# Editing a minibinder against fructose PTS transporter subunit IIA

The target is fructose PTS transporter subunit IIA from Bacilli.

Target sequence: MLEAQNILLGLHADSQERVIRAVVQRASEIGKINDVEKTIQAVLDREQESTTGFGKGVAIPHGKTDGVKEPVLMFAKLASAVEWKSLDDQPVDMLFMILVPDTAQSEHLQILAKLARRLMHQDFVDHLRDANSAESITSYIQEQLA

Starting binder sequence: MTEKQKKVLDEIYNLAYKKAKTEELKELALEAKEFMEKYGPIAELNGQLINISSGDFKEEVAIKMLKEALEEAKKEYQ

In silico complex, binder last:
């Protein structure tokens, strides 16, 4: 579930790895991660297989590992865009990170399909890009993913 | 598409193909790849291929979502 504490606004990081590390660290701080380094590596390993750069400045990095305690959705807006090898060649300044335990059932990862569906609509992307508070972002995403 | 973009698309498609469990989903993934080769990057098709590439999805949901994304893309580009 996404809550206001899962939202990072103005995240400062100058590389994909540093972005991933920062977001996983926040997920750990809110109690969702058993093993931070293992979780970071799982997300990086997934990125090396093929990009999660959706396009339009958005990425959907994800990982499934026993380093994750409970399923969690993180959302971050970056202070500066970072290279992500997106198909449309745009760097990424906004991301959804999906982290699940090894034992997670496939319905937890259906969030990826729902996000991909919503992210194709420019009004969804624009709303998130324009929003300035964690609470409004949380409410909007919860409404859109219901 | 540039050669760089084609290589990125090939990587996404090949992983999605590997993770797809049915011939129907494999055929849809190929259709999405070929559509983007012809018309350029399309975020909704790319996003559905990224989801399949995760390897952790319900097959019938992935089929439904990719069919819908292809139908919408065809209305816009054809």
């Amino acid at each position: 579930m996404l809550e206001a504490q899962n939202i990072l606004l103005g995240l400062h990081a100058d590389s994909q790895e540093r972005v991933i590390r920062a977001v996983v660290q926040r997920a750990s701080e809110i109690g969702k991660i058993n093993d931070v380094e293992k979780t970071i590596q799982a997300v990086l390993d997934r990125e090396q297989e093929s990009t999660t750069g959706f396009g339009k400045g958005v990425a959907i990095p994800h990982g499934k590992t026993d380093g994750v305690k409970e399923p969690v959705l993180m959302f971050a807006k970056l202070a500066s865009a970072v290279e992500w090898k997106s198909l449309d060649d745009q760097p990424v300044d906004m991301l959804f990170m999906i982290l699940v335990p090894d034992t997670a059932q496939s319905e937890h990862l259906q969030i990826l399909a729902k996000l991909a569906r919503r992210l194709m609509h420019q009004d969804f992307v624009d709303h998130l890009r324009d929003a300035n508070s964690a609470e409004s972002i949380t409410s909007y995403i919860q409404e859109q993913l219901a | 598409m540039t050669e760089k973009q084609k290589k990125v698309l090939d990587e996404i498609y090949n992983l999605a193909y590997k993770k797809a469990k049915t011939e129907e989903l494999k055929e849809l993934a190929l259709e999405a790849k070929e559509f983007m080769e012809k018309y350029g990057p399309i975020a909704e098709l790319n996003g559905q291929l990224i989801n399949i590439s995760s390897g952790d999805f319900k097959e019938e949901v992935a089929i439904k979502m990719l069919k819908e994304a292809l139908e919408e893309a065809k209305k816009e580009y054809q």

All structures and changes in binding described here come from computation, not from measurement.

## Step 1: Q5H and E11H

On binder helix 1, Gln5 hydrogen-bonds to target Asp89 and the Leu87 backbone, while Glu11 forms a salt bridge with target Lys85. Can histidines take their places?

Result: Predicted affinity decreases, so the starting design remains the incumbent, the best so far. His5 keeps the bond to target Asp89 but not Leu87, and His11 trades the salt bridge for a bond to the target's Glu49 backbone. Either loss could be responsible.

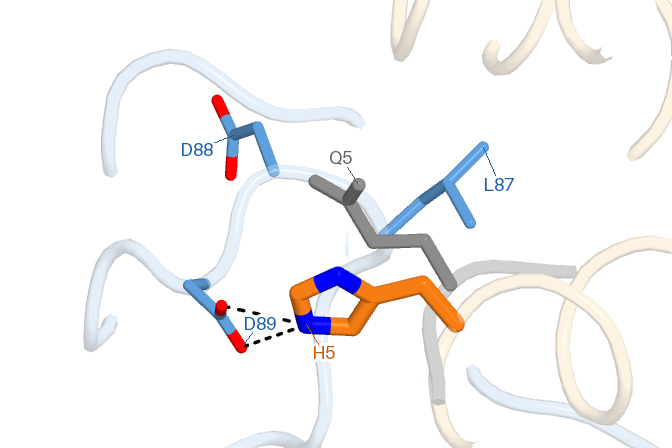
Q5H beside target Leu87, Asp88 and Asp89, with the old side chain gray, the new one orange and target residues blue. Here and below, any dashes link polar atoms that lie close in one sampled model; the text goes by what most predictions agree on, which may be fewer bonds.

## Step 2: E23P and N51Y

Binder Glu23, on helix 2, has no lasting target contact, while Asn51, on helix 3, lies against target Leu112 and Ala113. What do proline and tyrosine do here?

Result: The pair outperforms the incumbent in silico and is carried forward. Tyr51 extends along the target helix to Leu109 and Gln110 as well. Its ring probably buries more nonpolar surface, though Pro23 may also contribute.

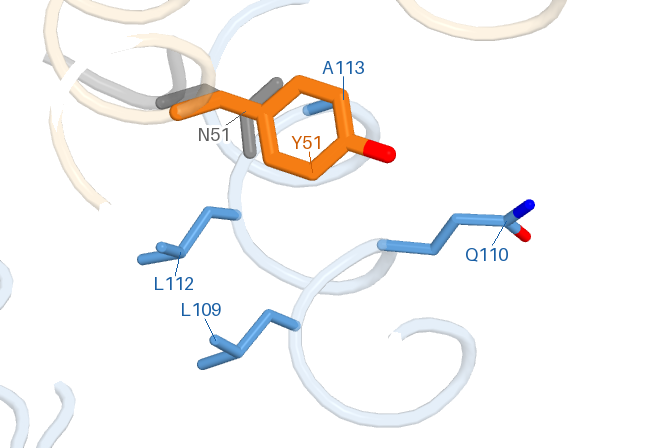
N51Y with target Leu109, Gln110, Leu112 and Ala113.

## Step 3: M1H

The binder's N-terminal Met1 only grazes target Leu87. Does a histidine there matter?

Result: The calculation strongly disfavors the edit, and it is dropped. His1 makes no stable contact, and binder Lys4 loses its salt bridge to target Asp89. These changes hardly explain so large an effect.

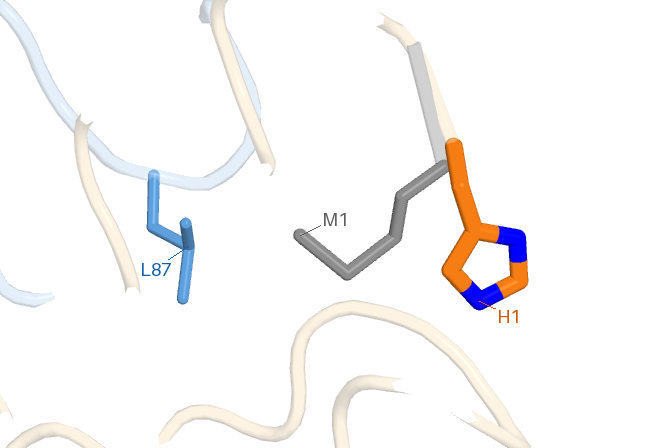
M1H near target Leu87.

## Step 4: I50A

Ile50, on binder helix 3, rests against target loop residues Thr52 and Ile60. What happens with alanine?

Result: The edit is expected to reduce affinity, and Ile50 stays. Ala50 touches target Phe54 instead, and the short side chain probably leaves a hydrophobic space unfilled.

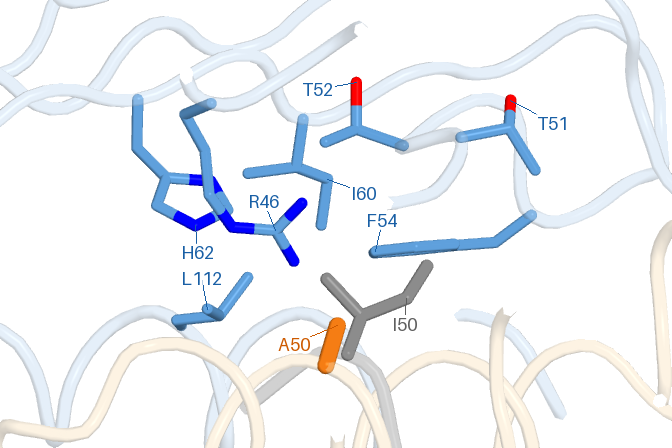
I50A among target residues including Thr52, Phe54 and Ile60.

## Step 5: G47V and E76D

Binder Gly47, on helix 3, just brushes target Phe54 and Ala116, and Glu76, on helix 4, scarcely reaches target Met120. How do valine and aspartate compare?

Result: Predicted affinity increases, and both edits join the incumbent. Val47 nestles against target Phe54 and Leu119, while Asp76 has no steady partner. Nearby, binder Glu44 gains a salt bridge to target Lys56. Filling a hydrophobic gap is a plausible explanation, but the edits are not separated.

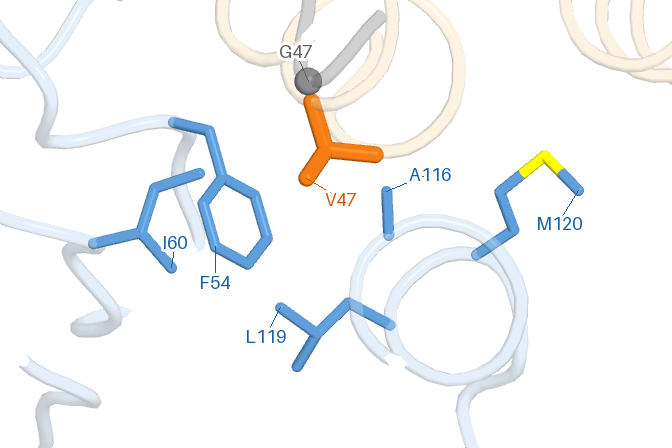
G47V with target Phe54, Ile60, Ala116, Leu119 and Met120.

## Step 6: A43G

Ala43, early in binder helix 3, contacts target Phe54 and Lys56. What follows from removing its methyl group?

Result: The variant underperforms in silico and is set aside. Gly43 keeps only a faint contact with target Phe54. Lost packing is the likely cost, and glycine may also loosen the helix.

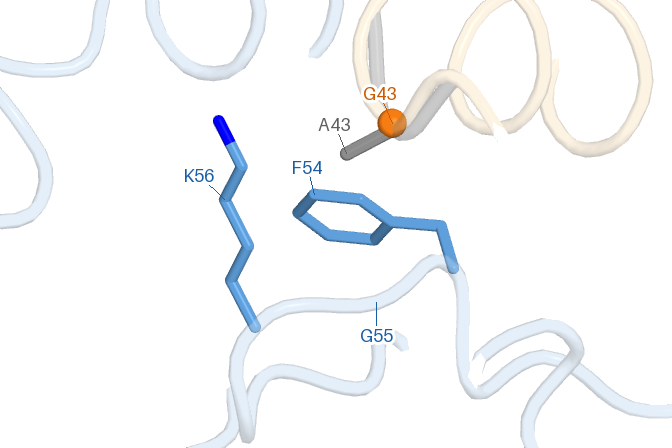
A43G beside target Phe54, Gly55 and Lys56.

## Step 7: N46Y

Asn46, on binder helix 3, hydrogen-bonds to the target's Phe54 backbone and sits against Phe54 and Leu87. How does tyrosine fare?

Result: It is predicted to weaken binding, so Asn46 remains. Tyr46 bonds to the target's Thr51 backbone instead, and binder Leu9 and Ser54 lose contact with target Leu87 and His62, respectively. The ring may be too bulky for this site.

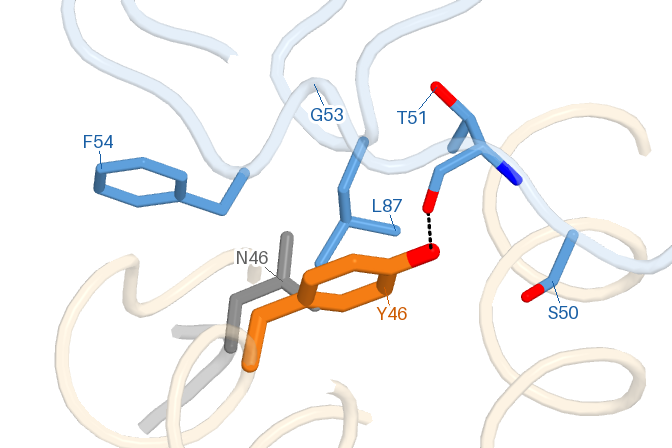
N46Y with target Ser50, Thr51, Gly53, Phe54 and Leu87.

## Step 8: Y51Q and A69L

Binder Tyr51 now covers target Leu112, Ala113 and Ala116, while Ala69, on helix 4, skims target Met120. What if they become glutamine and leucine?

Result: Predicted affinity decreases sharply, and neither edit is kept. Gln51 bonds to the target backbone at His108 and Leu109 but leaves Ala113 and Ala116, and Leu69 finds no lasting contact. The new bonds may not repay the ring's lost packing, although Leu69 could share the blame.

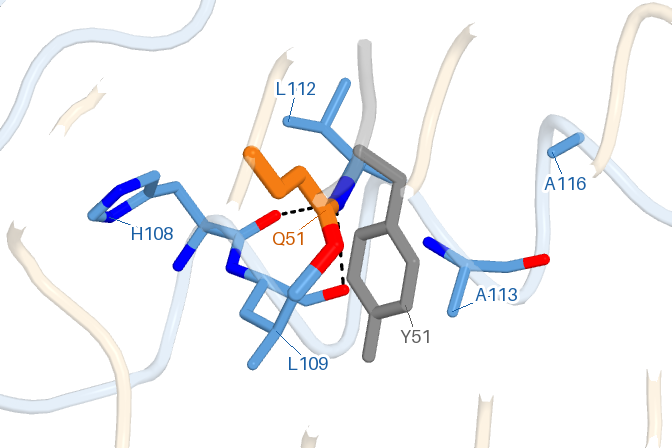
Y51Q with target His108, Leu109, Leu112, Ala113 and Ala116.

## Step 9: L15K

Leu15, on binder helix 1, leans on Glu49 in a target helix. What does a positively charged lysine do there?

Result: The edit is disfavored by the calculation, and Leu15 stays. Lys15 does form a salt bridge with target Glu49, but water competes for such charges, and the pairing may be worth less than leucine's packing.

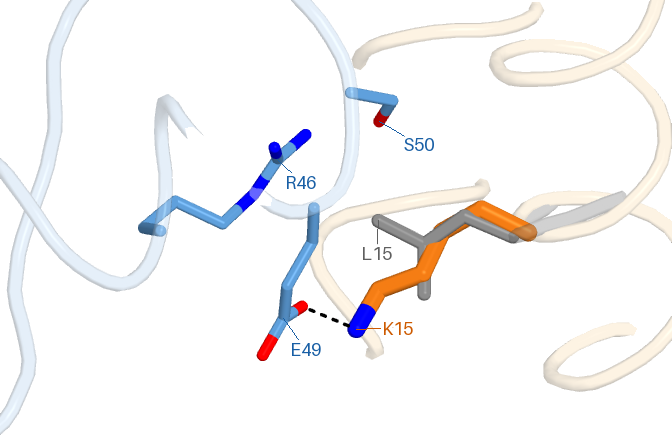
L15K near target Arg46, Glu49 and Ser50.

## Step 10: L15R and V47F

Binder Leu15 touches target Glu49, and binder Val47 meets target Phe54 and Leu119. How do the larger arginine and phenylalanine perform?

Result: Together they are expected to reduce affinity greatly, and the incumbent stands. Arg15 pairs with target Glu49 but approaches the like charge of target Arg46. Phe47 adds contacts with target Ile60 and Ala116, while binder Gln48 and Tyr51 lose contacts. Repulsion, crowding or both may be at work.

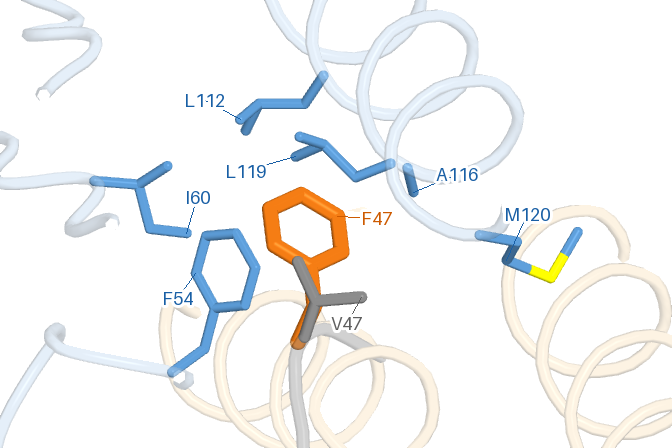
V47F among target residues including Phe54, Ile60, Ala116 and Leu119.

## Step 11: Q5L and N46I

Binder Gln5 hydrogen-bonds to target Leu87 and Asp89, and binder Asn46 to the target's Phe54 backbone. What happens when both turn hydrophobic?

Result: The variant underperforms by a wide margin in silico and is discarded. It cannot be placed reliably on the target, so its contacts are unknown. Neither new side chain can hydrogen-bond, which may leave the target loops unanchored.

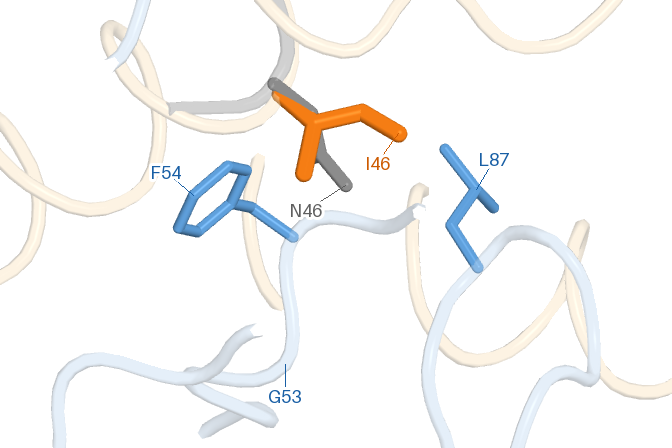
N46I, laid onto the earlier design's pose, with target Gly53, Phe54 and Leu87.

## Step 12: L9I

Leu9, on binder helix 1, presses against target Leu87. Does its isomer behave differently?

Result: Isoleucine is predicted to weaken binding substantially and is not adopted. Ile9 hardly reaches target Leu87, and binder Gln5 loses its hydrogen bonds to that loop. Branching closer to the backbone seems to spoil the local fit.

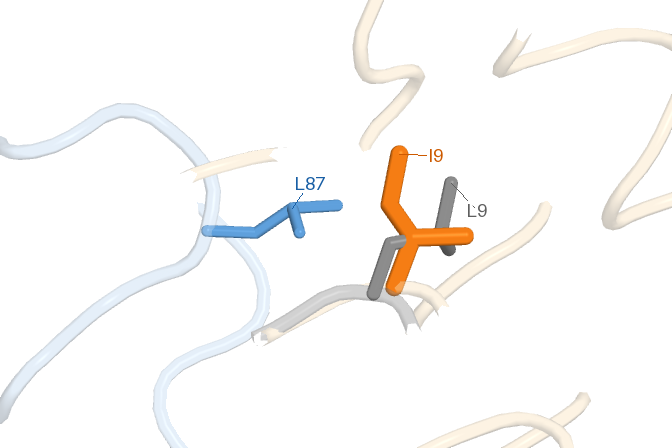
L9I beside target Leu87.

## Step 13: S53D

Ser53, on binder helix 3, makes glancing contact with target Arg46. What does a negative charge bring?

Result: Predicted affinity decreases, so Ser53 is retained. Asp53 hydrogen-bonds to target Ser50 but forms no salt bridge with target Arg46. That bond may not offset the cost of stripping water from a carboxylate.

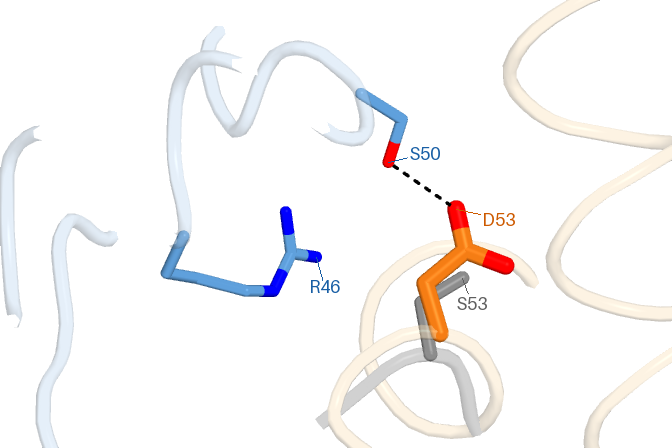
S53D with target Arg46 and Ser50.

## Step 14: E44I and I50K

On binder helix 3, Glu44 pairs with target Lys56 and touches Met120, while Ile50 contacts target Thr52, Phe54 and Ile60. How do isoleucine at 44 and lysine at 50 compare?

Result: The calculation heavily disfavors the pair, and both are dropped. No dependable binding arrangement emerges. Burying lysine's charge in a hydrophobic site is a likely problem, and the lost salt bridge may add to it.

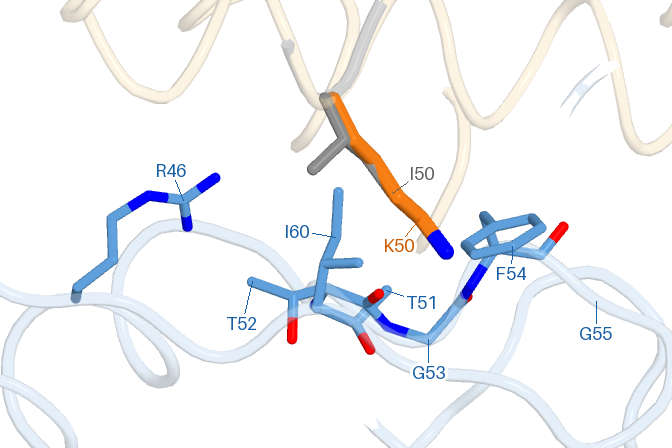
I50K, laid onto the earlier design's pose, with target residues including Thr52, Phe54 and Ile60.

## Step 15: I50N

Binder Ile50 still lies among target Thr52, Phe54 and Ile60. Can asparagine, similar in size but polar, serve there?

Result: The edit underperforms in silico, leaving the incumbent unchanged. Asn50 keeps only the contact with target Ile60. Taken with the alanine and lysine variants, this suggests the site needs both bulk and hydrophobicity.

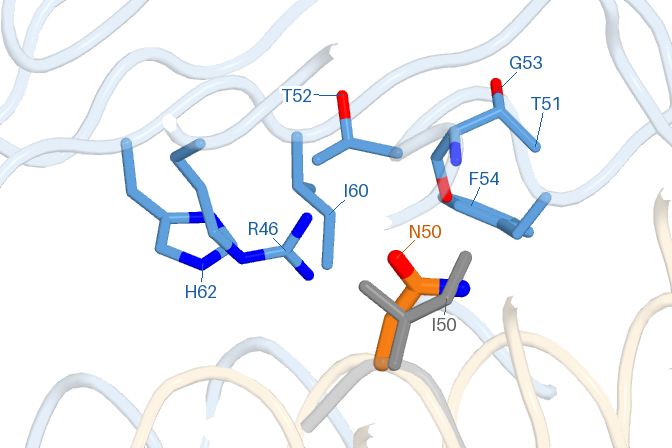
I50N among target residues including Thr52, Phe54 and Ile60.

## Step 16: Q48M

Gln48, on binder helix 3, hydrogen-bonds to the target's Ala116 backbone and touches Met120. What does methionine do in its place?

Result: The edit is expected to enhance affinity and is carried forward. Met48 gives up the hydrogen bond but stays against target Met120, which binder Val47 now also reaches. On helix 1, Glu11 and Leu15 gain contacts with target Ser50 and Arg46, respectively. A nonpolar side chain probably suits the patch around Met120 better than an amide.

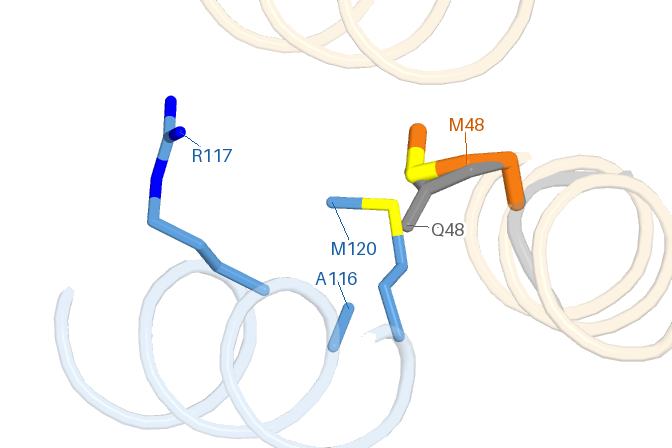
Q48M with target Ala116, Arg117 and Met120.

## Step 17: Q5R and E68W

Binder Gln5 bonds to target Leu87 and Asp89, and Glu68, on helix 4, forms a salt bridge with target Arg117. What comes of arginine and tryptophan here?

Result: Predicted affinity decreases steeply, and neither is kept. Arg5 holds the backbone bond to target Leu87 and pairs with Asp89, while Trp68 leaves target Arg117 for Met120 and His121. Losing the Arg117 salt bridge may be costly, but either edit could be responsible.

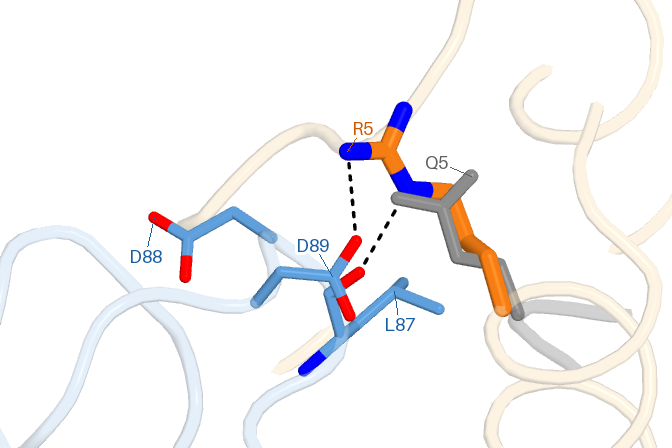
Q5R beside target Leu87, Asp88 and Asp89.

## Step 18: L15R and N46F

Binder Leu15 now rests on target Arg46 and Glu49, while binder Asn46 bonds to target Phe54 and touches Leu87. How do arginine and phenylalanine fare?

Result: The pair is strongly disfavored by the calculation and is set aside. Arg15 sits near the positive target Arg46, this time without a salt bridge to Glu49. Phe46 touches target Leu87 but loses Phe54. Both changes plausibly contribute.

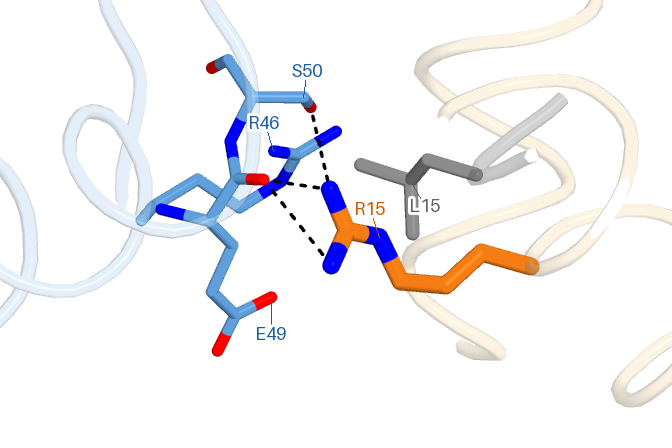
L15R near target Arg46, Glu49 and Ser50.

## Step 19: V47G and Y51N

Binder Val47 contacts target Phe54, Leu119 and Met120, and binder Tyr51 covers target Leu112, Ala113 and Ala116. What happens when both return to their starting residues?

Result: The reversal is predicted to weaken binding greatly, so the incumbent stands. Gly47 only brushes the target, and Asn51 touches target Leu109 and Leu112. Since binder Pro23 and Asp76 are still present, this supports the value of Val47 and Tyr51 together, without dividing the credit.

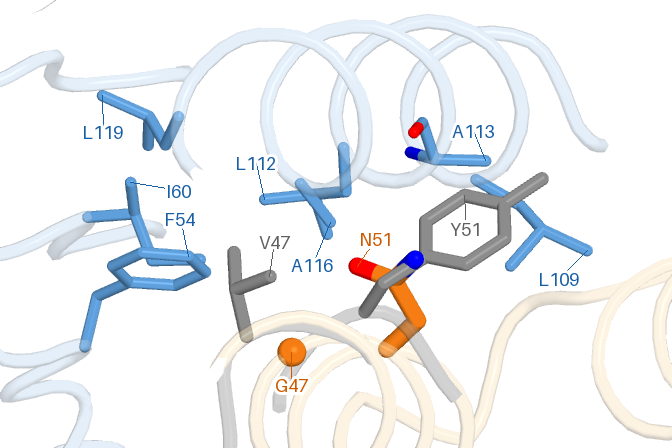
Y51N and V47G with target residues including Phe54, Leu109, Leu112, Ala116 and Leu119.

## The final design

The best design is the incumbent from step 16, carrying E23P, G47V, Q48M, N51Y and E76D. It far outperforms the start in silico, and its interface is predicted with confidence.

Final sequence: MTEKQKKVLDEIYNLAYKKAKTPELKELALEAKEFMEKYGPIAELNVMLIYISSGDFKEEVAIKMLKEALEEAKKDYQ

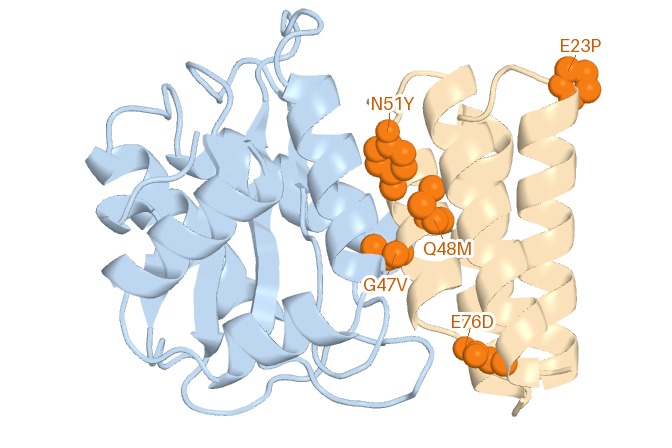
The final complex, with the target pale blue, the binder pale orange and side chains that differ from the start as orange spheres.

## What this target wants from a binder

The predictions favor a largely hydrophobic face on binder helix 3. Val47 and Ile50 meet target Phe54 and nearby residues, Met48 lies against target Met120, and the Tyr51 ring covers the target helix around Ala113. They also favor alanine over glycine at binder position 43, and a compact hydrogen-bonding asparagine at 46.

On binder helix 1, the calculation prefers leucine at 9, against target Leu87, and at 15, against target Arg46 and Glu49. Polar contacts complete the modelled interface: binder Gln5, Glu11, Asp56 and Glu68 pair with target Asp89, Lys85, Lys64 and Arg117, respectively, though no step tests one alone.

The predictions argue against a small or polar residue at binder position 50, bulky replacements at 46, positive charge at 15, isoleucine at 9, aspartate at 53 and, for unclear reasons, histidine at 1. In these models, a new hydrogen bond or salt bridge does not make up for the loss of well-fitted nonpolar packing.